Tuning a nanobody against the kinase ThiD

The target was ThiD from Aquifex aeolicus, the hydroxymethylpyrimidine/phosphomethylpyrimidine kinase of thiamine biosynthesis. The site was built largely from loops, with several lysines and some hydrophobic side chains contributed by neighbouring helices.

Target sequence: MIALSIAGFDNSGGAGTLADIRTFKHFGIYGVAVITALAVQNTQKVYEVFPIPPDVVKEELKAIFEDFPIKGVKIGMLANKEIAEVVYETLKSKKTNFIVLDPVFRSKSGRELLSEEGVEFLKSEFIKIVDLITPNVPEAEILCGEEIKSLEDVKNCAQKIYSLGAKSVLIKGGHLKGNYAIDILYDGKSFYEFKAPKIAGKTPRGTGCVYSSAILANYLRHKDLIKAIKTAKDFITEAIKNSKKLGKGYEIMDF

Starting nanobody: EVQLVESGGRLVRTGGSLRLSCAASGRTFSDYAMGWFRQAPGKEREVVAAIYRSGGSTWHADFVKGRFTISRDNAKNTVYLQMNSLKPEDTAVYYCAADYSGYLFDYWGQGTQVTVSS

The predicted pose of the binder on its target:
């Protein structure tokens, strides 16, 4: 089985396409990649991010799809509207088993990772081809246009994101319960909780990338979204716990 | 990057009150859910309270429920812990922490010492 990562290239290996491919391999899935941006960074600092020209992204996609039977796609950083459009148009015409979108609008340090125009295109068009969207709370607020101040707000926001066209919505950290990381899934019918201990004392990069890629890998293995998320949640919890300070800055999940 | 600096820890008598502050700098504070933790000597760090990024609902650990209240002021980039009816067992270093990802607390302060005397 073959999965495609469409994301930025984090040359430190902690996030982006390298983290996605490592995650696919961990679960026995052969991974291929389309790079949307080159990030010059290490574990301490992001120096610069260079979006890949949209025509080059289109060529990357063409080369991959003409050769590989892609069964699933994980989408991360898109950088700008033009790249988002190229990815959308390509995937719209393809039959894959599952598309996971990690709606990375901003890094946790605040760097813009998708332009405002790109976010609008994502909400109005791109989201309609997505099988699972995995926002954190800030990203969910952007998608649904409402503040989240309670679990009821999380559920309402998930339903609103679903109405935009995503087939399922996983809001990460949606249930505030101090010592737990609790995610809320809305699958169009019911709400589900996924609970694991919140790890103190570790701050690895790439948690969103690894979690979303692990969900895709396990969905392709099991064809059961609930099981895929549960397995991925347990995996990310252990990966965070076992993360290592390999450089001088943030930990890296080494698996 | 977000930097978190706690303040307000001091010596207080049993039954007293104290308000801790955690000031954030660097990035958009309102992007983070916030929590307070404490660590007594020889003990593991434990979560005390948490609050959504926009405010609203809060969570408090059972051992402080009814006595401590977390709140935030996003205009001032500050999260607070109001501590009432203090007990000697509340003696600890108190840390604030910021959660962006939903998986872990991404940023931590250096802590502020609270000592409750008999």
């Amino acid at each position: 089985m073959i999965a495609l990562s469409i994301a930025g290239f984090d040359n430190s290996g902690g996030a982006g396409t390298l983290a996605d491919i490592r995650t696919f391999k961990h679960f026995g899935i052969y991974g291929v990649a389309v790079i949307t941006a080159l990030a010059v960074q290490n574990t301490q600092k992001v120096y610069e991010v260079f979006p890949i020209p949209p025509d080059v992204v289109k060529e990357e996609l063409k080369a991959i799809f003409e050769d590989f039977p892609i069964k699933g796609v994980k989408i991360g950083m898109l950088a700008n509207k033009e790249i988002a459009e190229v990815v959308y148009e390509t995937l719209k015409s393809k039959k894959t088993n599952f598309i996971v979108l990690d709606p990375v609008f901003r890094s946790k340090s605040g760097r813009e990772l998708l332009s405002e125009e790109g976010v609008e295109f994502l909400k109005s068009e791109f989201i309609k081809i997505v099988d699972l969207i995995t926002p954190n709370v800030p990203e969910a607020e952007i998608l649904c246009g409402e503040e989240i101040k309670s679990l009821e707000d999380v559920k309402n926001c998930a339903q609103k994101i679903y109405s935009l066209g995503a087939k399922s919505v996983l809001i990460k950290g949606g249930h505030l319960k101090g010592n737990y990381a609790i995610d809320i899934l809305y699958d169009g019918k019911s709400f589900y909780e996924f609970k694991a201990p919140k790890i103190a004392g570790k701050t690895p990069r790439g948690t969103g990338c690894v979690y979303s890629s692990a969900i895709l890998a396990n969905y392709l293995r099991h064809k059961d979204l609930i099981k895929a998320i549960k397995t991925a949640k347990d995996f990310i919890t252990e990966a965070i716990k076992n993360s290592k300070k390999l450089g001088k800055g943030y930990e890296i999940m080494d698996f | 990057e977000v930097q978190l600096v706690e303040s307000g820890g001091r010596l207080v008598r049993t039954g007293g009150s104290l308000r801790l502050s955690c000031a954030a700098s660097g990035r958009t504070f309102s992007d983070y859910a916030m929590g307070w933790f404490r660590q007594a000597p020889g003990k593991e760090r434990e979560v005390v309270a948490a609050i959504y990024r926009s405010g609203g609902s809060t969570w408090h650990a059972d051992f402080v429920k009814g006595r401590f209240t977390i709140s935030r002021d996003n205009a001032k980039n500050t999260v607070y812990l109001q501590m009432n009816s203090l007990k000697p067992e509340d003696t600890a270093v108190y840390y604030c922490a910021a959660d962006y990802s939903g998986y872990l607390f991404d940023y931590w302060g250096q802590g502020t010492q609270v000592t409750v005397s008999s």

Residues are numbered sequentially along each chain, not by an antibody scheme. All the structures and binding effects here came from computation, and none was measured.

At the start, the nanobody's CDR2 lay against the target loops around K149 and L176, while CDR3 reached target K108, K198 and the surface around P204, Y211 and I240. Each candidate was made from the best design up to that point, called the parent, and compared with it.

1. The first candidate combined A33L in CDR1 with L104E in CDR3, and it was predicted to bind far less strongly than the parent. Binder A33 had made no steady contact, whereas L104 had rested against target P204 and I240. The candidate could not be placed on the target with confidence, so there were no new contacts to read. A carboxylate is a poor partner for proline and isoleucine, but the larger residue at 33 could also have contributed.

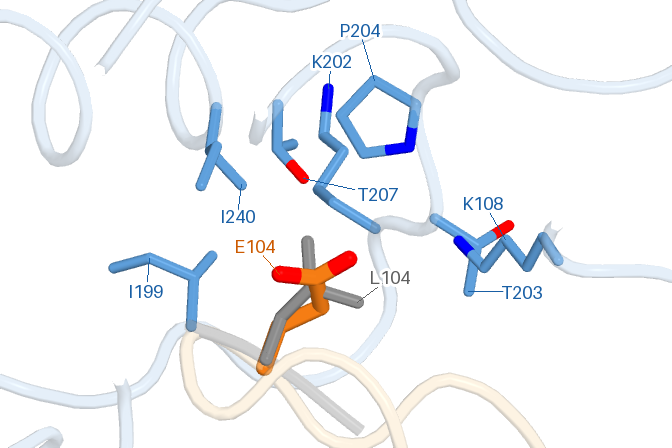
Binder mutation L104E near target P204, T207 and I240, with the old side chain in gray, the new one in orange and target residues in blue. In every panel, a dashed line is a polar contact in that particular model; the discussion ignores those that don't recur across predictions.

2. When S57V in CDR2 and D106E in CDR3 were made, the nanobody was expected to bind far worse. Binder S57 had hydrogen-bonded to the backbone of target K149 and touched S150, and binder D106 had formed a salt bridge with target K108. No reliable complex emerged. Valine puts a branched, nonpolar group beside a backbone pairing, and glutamate keeps the charge but moves it outward. Either might have been disruptive.

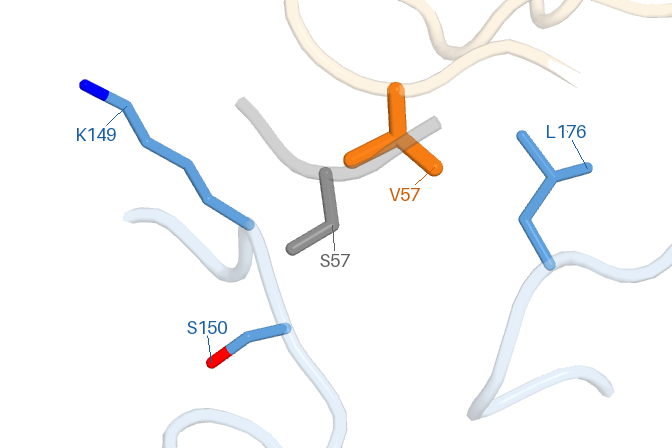
Binder mutation S57V beside target K149, S150 and L176.

3. In a word, the prediction for L104E alone was worse. The glutamate gave up leucine's contacts with target P204 and I240 and formed a salt bridge with target K108. The ion pair apparently did not repay the lost hydrophobic packing, which is plausible because charged groups must shed favorable contacts with water in order to pair.

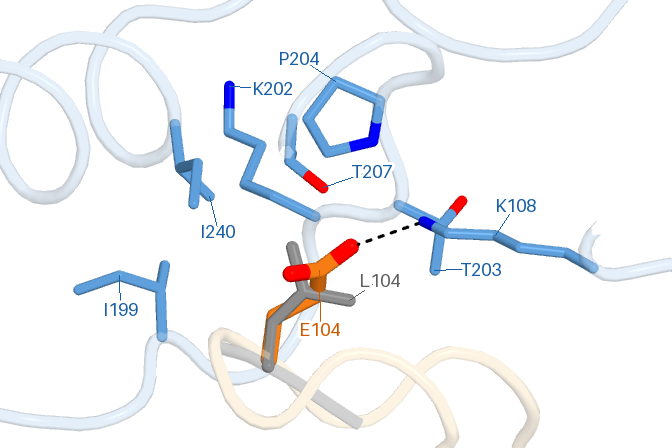
Binder mutation L104E with target K108, P204 and I240.

4. With A33W and L104E in place, the candidate fell far below the parent in predicted binding. It had no dependable bound position, so nothing could be seen to replace binder L104's packing against target P204 and I240. Both double mutants fared worse than L104E alone, suggesting that bulk at binder position 33 carried its own cost, at least alongside that glutamate. The starting design remained the parent.

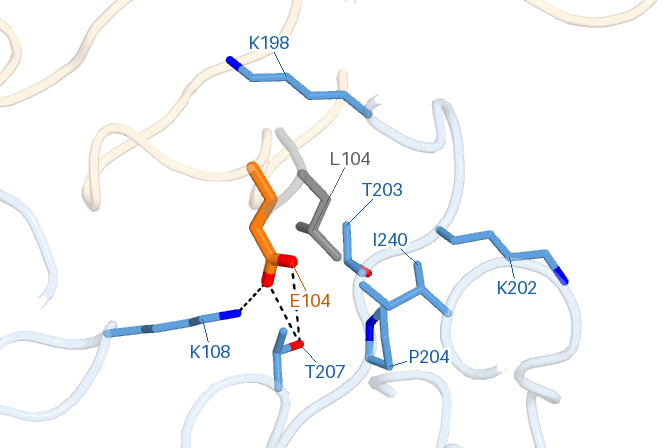
Binder mutation L104E among target K198, T203, P204 and I240.

5. Binding was next assessed for R27S in CDR1 with A50L in CDR2, and this candidate was predicted to bind more strongly than the parent. Binder position 27 only grazed the target before and after. At 50, alanine had touched target L176, and leucine reached both L176 and K177. Nearby, binder A33 gained contact with target L176, and binder Y52 traded a hydrogen bond to the backbone of target L176 for one to that of L151. Fuller packing around this loop seemed the likeliest explanation, though neither mutation was tested alone. Both were carried forward.

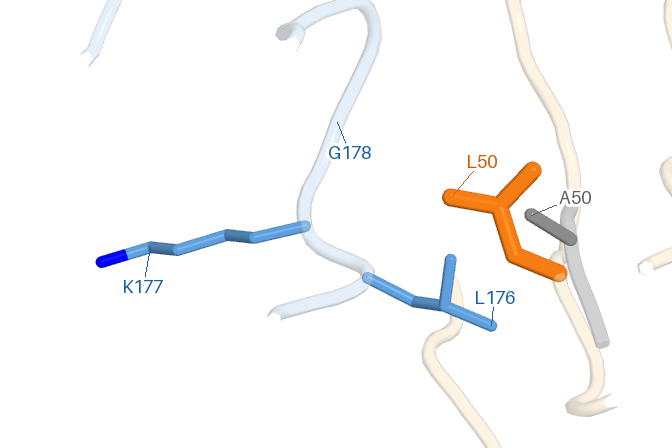
Binder mutation A50L beside target L176, K177 and G178.

6. Once S27F and L50E were made in the new parent, modelled binding was far worse. Binder S27 had merely brushed target S109, while L50 had sat against target L176 and K177. The candidate yielded no trustworthy arrangement with the target. A neighbouring lysine can make glutamate look attractive, but covering a charge with the target's leucine would probably be costly. The phenylalanine's share could not be separated.

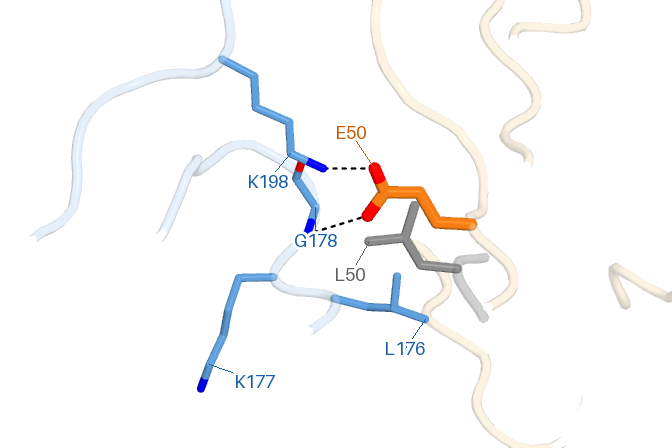
Binder mutation L50E with target L176, K177, G178 and K198.

7. The short verdict on S27F, S30D and L50A together was far worse predicted binding. Neither F27 nor D30 in the binder made steady contact. Alanine at 50 kept target L176 but lost K177, binder A33 let go of target L176, and binder Y52 moved its hydrogen bond from target L151 back to L176. This reversal supported a role for leucine at 50, although the contacts did not fully explain so large a drop.

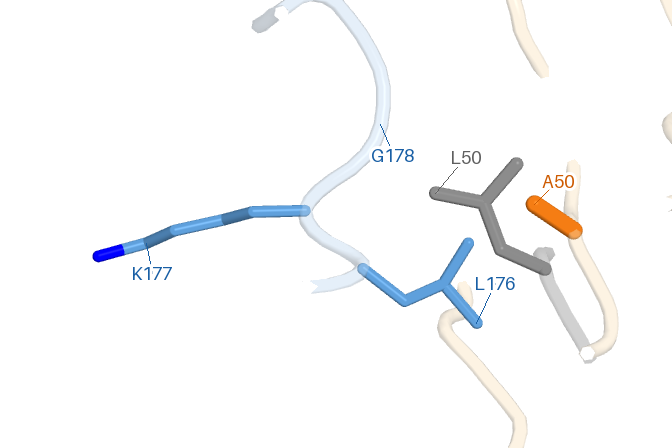
Binder mutation L50A next to target L176, K177 and G178.

8. Carrying S57D and L104F, the nanobody slightly outperformed the parent in computed binding. Binder D57 kept the backbone pairing with target K149 and the contact with S150, but lost serine's additional hydrogen bond. At binder position 104, leucine had by now been touching target T203, P204 and I240, and phenylalanine kept these and added T207. The broader ring may have covered this uncharged patch better, though the gain belonged to the pair. This candidate became the parent.

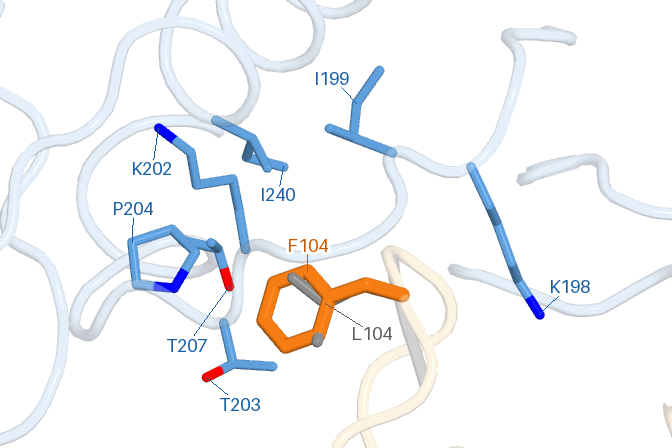
Binder mutation L104F among target T203, P204, T207 and I240.

9. The candidate with T28R in CDR1, H60Y in the framework and S101E in CDR3 was predicted to bind less strongly than the parent. Where threonine had hardly touched, binder R28 hydrogen-bonded to the backbone of target S107 and K108, but it also brought its positive charge close to target R106. Binder Y60 made no steady contact and E101 only glancing ones, while binder Y32 lost its hydrogen bond to the backbone of target K108. Repulsion and disturbed neighbours may have outweighed the new bonds.

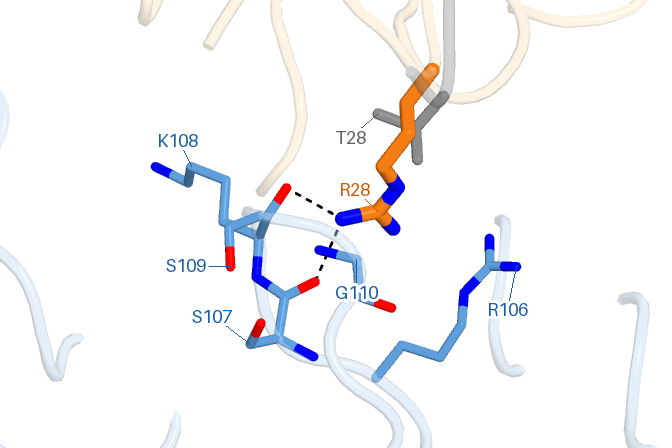
Binder mutation T28R beside target R106, S107, K108 and G110.

10. When D57S, A98R and F104L were made, the nanobody was expected to bind far worse. No convincing complex was found. Two mutations simply restored earlier residues, so this was candidate 5 plus A98R, and candidate 5 had been only slightly behind the parent. That pointed to the arginine. Binder A98 had no steady target contact, so a long, charged residue at the base of CDR3 may have upset the shape of the loop.

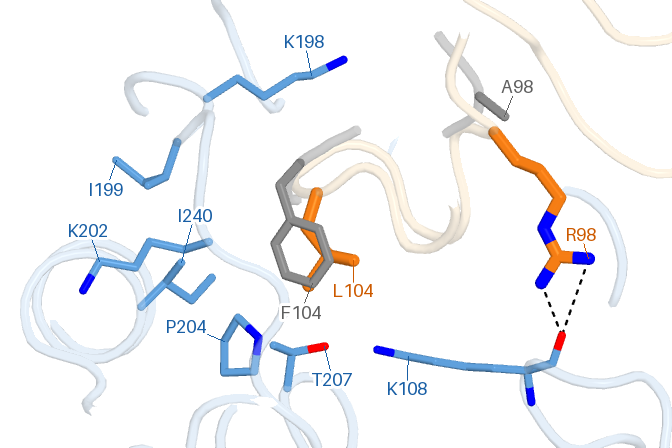
Binder mutations F104L and A98R with target K108, K198, P204 and I240.

11. Summed up briefly, the prediction for S27F, D57E, S101Q, Y103F and Y107H was slightly better. Binder E57 kept its contacts with target K149 and S150 and added a hydrogen bond to the backbone of L151. Binder Q101 hydrogen-bonded to target N136, which serine had scarcely reached. Binder F103 retained tyrosine's packing against target K172, T207, Y211 and I240 and added I236. Binder F27 and H107 had no steady contacts. Longer polar side chains and a less polar ring plausibly helped, but none could be credited individually. All five mutations passed into the parent.

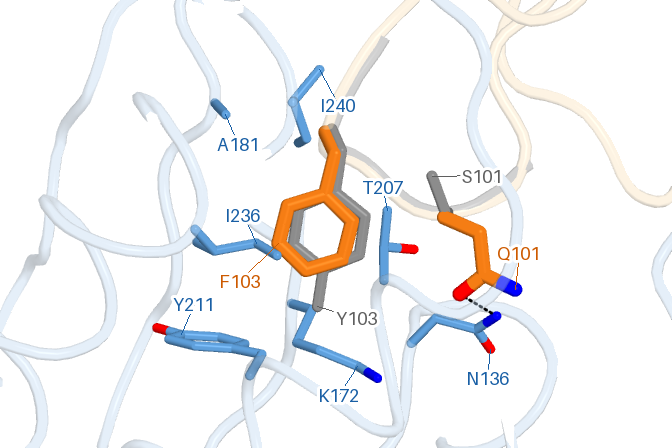
Binder mutations Y103F and S101Q with target N136, K172, Y211, I236 and I240.

12. With Y100F and Q101E in CDR3, the candidate roughly matched the parent in predicted binding. Binder F100 stayed against target K108 but lost P138. Binder E101 exchanged the hydrogen bond to target N136 for a salt bridge with K172. The gains and losses may have cancelled, or each may have been small. The parent was retained.

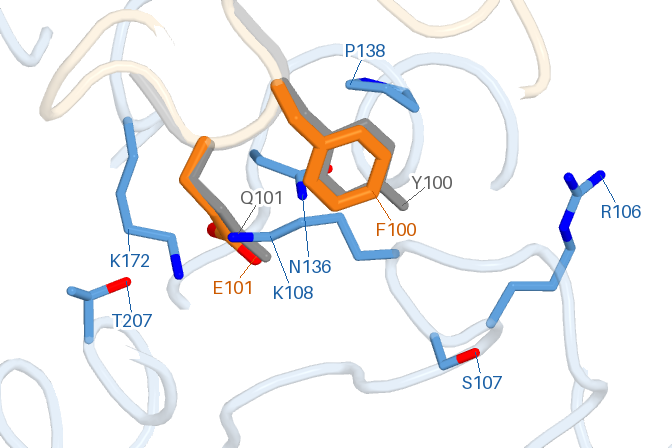
Binder mutations Y100F and Q101E near target K108, N136, P138 and K172.

13. Assessed on its own, Y100W was predicted to bind about as strongly as the parent. Tryptophan kept target K108 and swapped P138 for S107. Meanwhile binder D31 picked up target P138, and binder S54 gained contacts with target E141 and E147. Position 100 seemed to accept different aromatic rings, perhaps because each could lie along the lysine's hydrocarbon chain. The mutation was not kept.

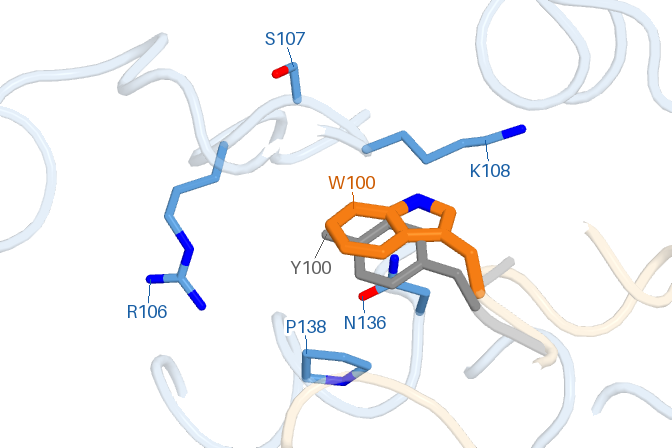
Binder mutation Y100W beside target S107, K108 and P138.

14. After Y52F in CDR2 and Q101E were made, modelled binding was worse. Binder Y52 had hydrogen-bonded to the backbone of target L151 and G174. Phenylalanine, lacking the hydroxyl, lost both bonds while still packing between the same loops. Binder E101 lost the bond to target N136 and this time leaned on K108, without a salt bridge. Since Q101E had been tolerated in candidate 12, the missing hydroxyl was the stronger suspect, though the glutamate's different behavior left some doubt.

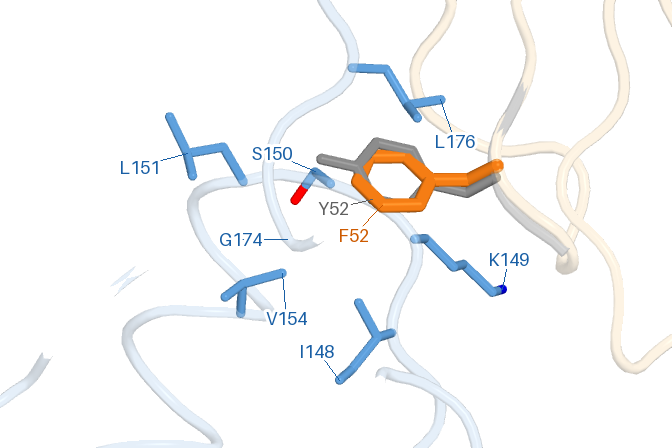
Binder mutation Y52F among target K149, L151, V154, G174 and L176.

15. For F103L in CDR3, the short answer on predicted binding was probably worse. Leucine held on to target Y211, I236 and I240 but no longer reached K172 or T207. Its neighbours adjusted too: binder Y100 lost target K108 and gained N136, and binder Q101 gained a hydrogen bond to target T207. The smaller side chain seemed less able to span this surface than either aromatic ring, and the parent stayed.

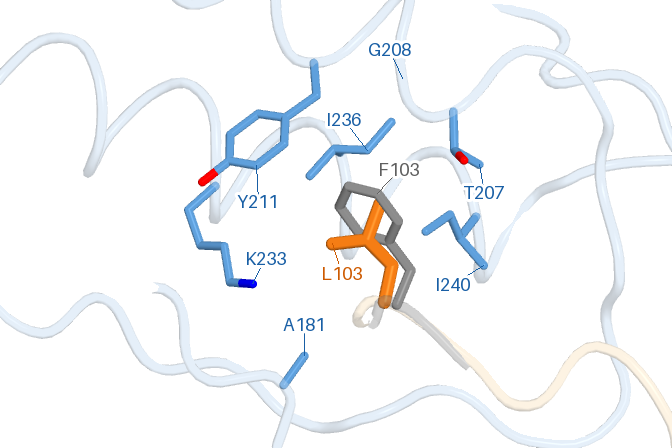
Binder mutation F103L with target T207, Y211, I236 and I240.

The best design overall was candidate 11, which had a confidently modelled interface and was predicted to bind far better than the starting nanobody. Its net changes were R27F, A50L, S57E, S101Q, Y103F, L104F and Y107H.

Final nanobody: EVQLVESGGRLVRTGGSLRLSCAASGFTFSDYAMGWFRQAPGKEREVVALIYRSGGETWHADFVKGRFTISRDNAKNTVYLQMNSLKPEDTAVYYCAADYQGFFFDHWGQGTQVTVSS

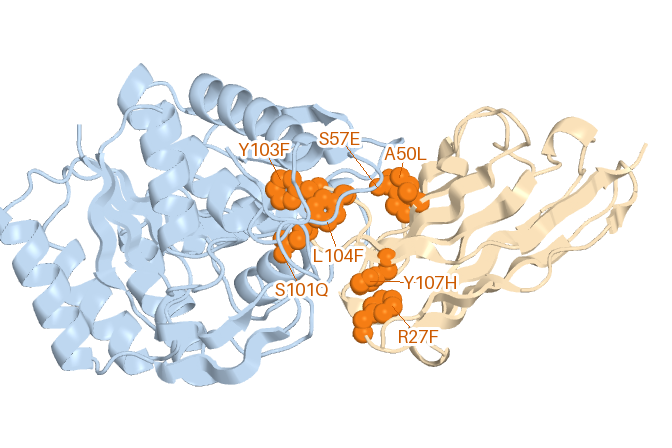
The whole final complex, with the target in pale blue, the binder in pale orange and the side chains that differ from the start as orange spheres.

The predictions favored a binder that gripped this target with both CDR2 and CDR3. In CDR2, they favored leucine at 50 against target L176 and K177, and tyrosine at 52, with a hydroxyl to link the backbones of target L151 and G174. Binder position 57 paired with the backbone of target K149 as serine, aspartate or glutamate, with glutamate also reaching L151. Binder R53 formed a salt bridge with target E141, and binder W59 covered target K177 and G178, though neither was varied.

In CDR3, the favored designs placed aromatic rings at 103 and 104 against target P204, T207, Y211, I236 and I240. Position 100 accepted tyrosine, phenylalanine or tryptophan beside target K108, and glutamine at 101 could reach target N136. Binder D99 and D106 supplied salt bridges to target K198 and K108, respectively.

The predictions argued against glutamate at binder position 104, arginine at 98 and, less firmly, leucine at 103. Evidence from combined mutations also discouraged bulk at 33, glutamate or alanine at 50, removal of the hydroxyl at 52, the pairing of S57V with D106E, and a positive charge at 28 near target R106. The small alanines at binder positions 33 and 98 appeared best left alone, even where they made little contact themselves.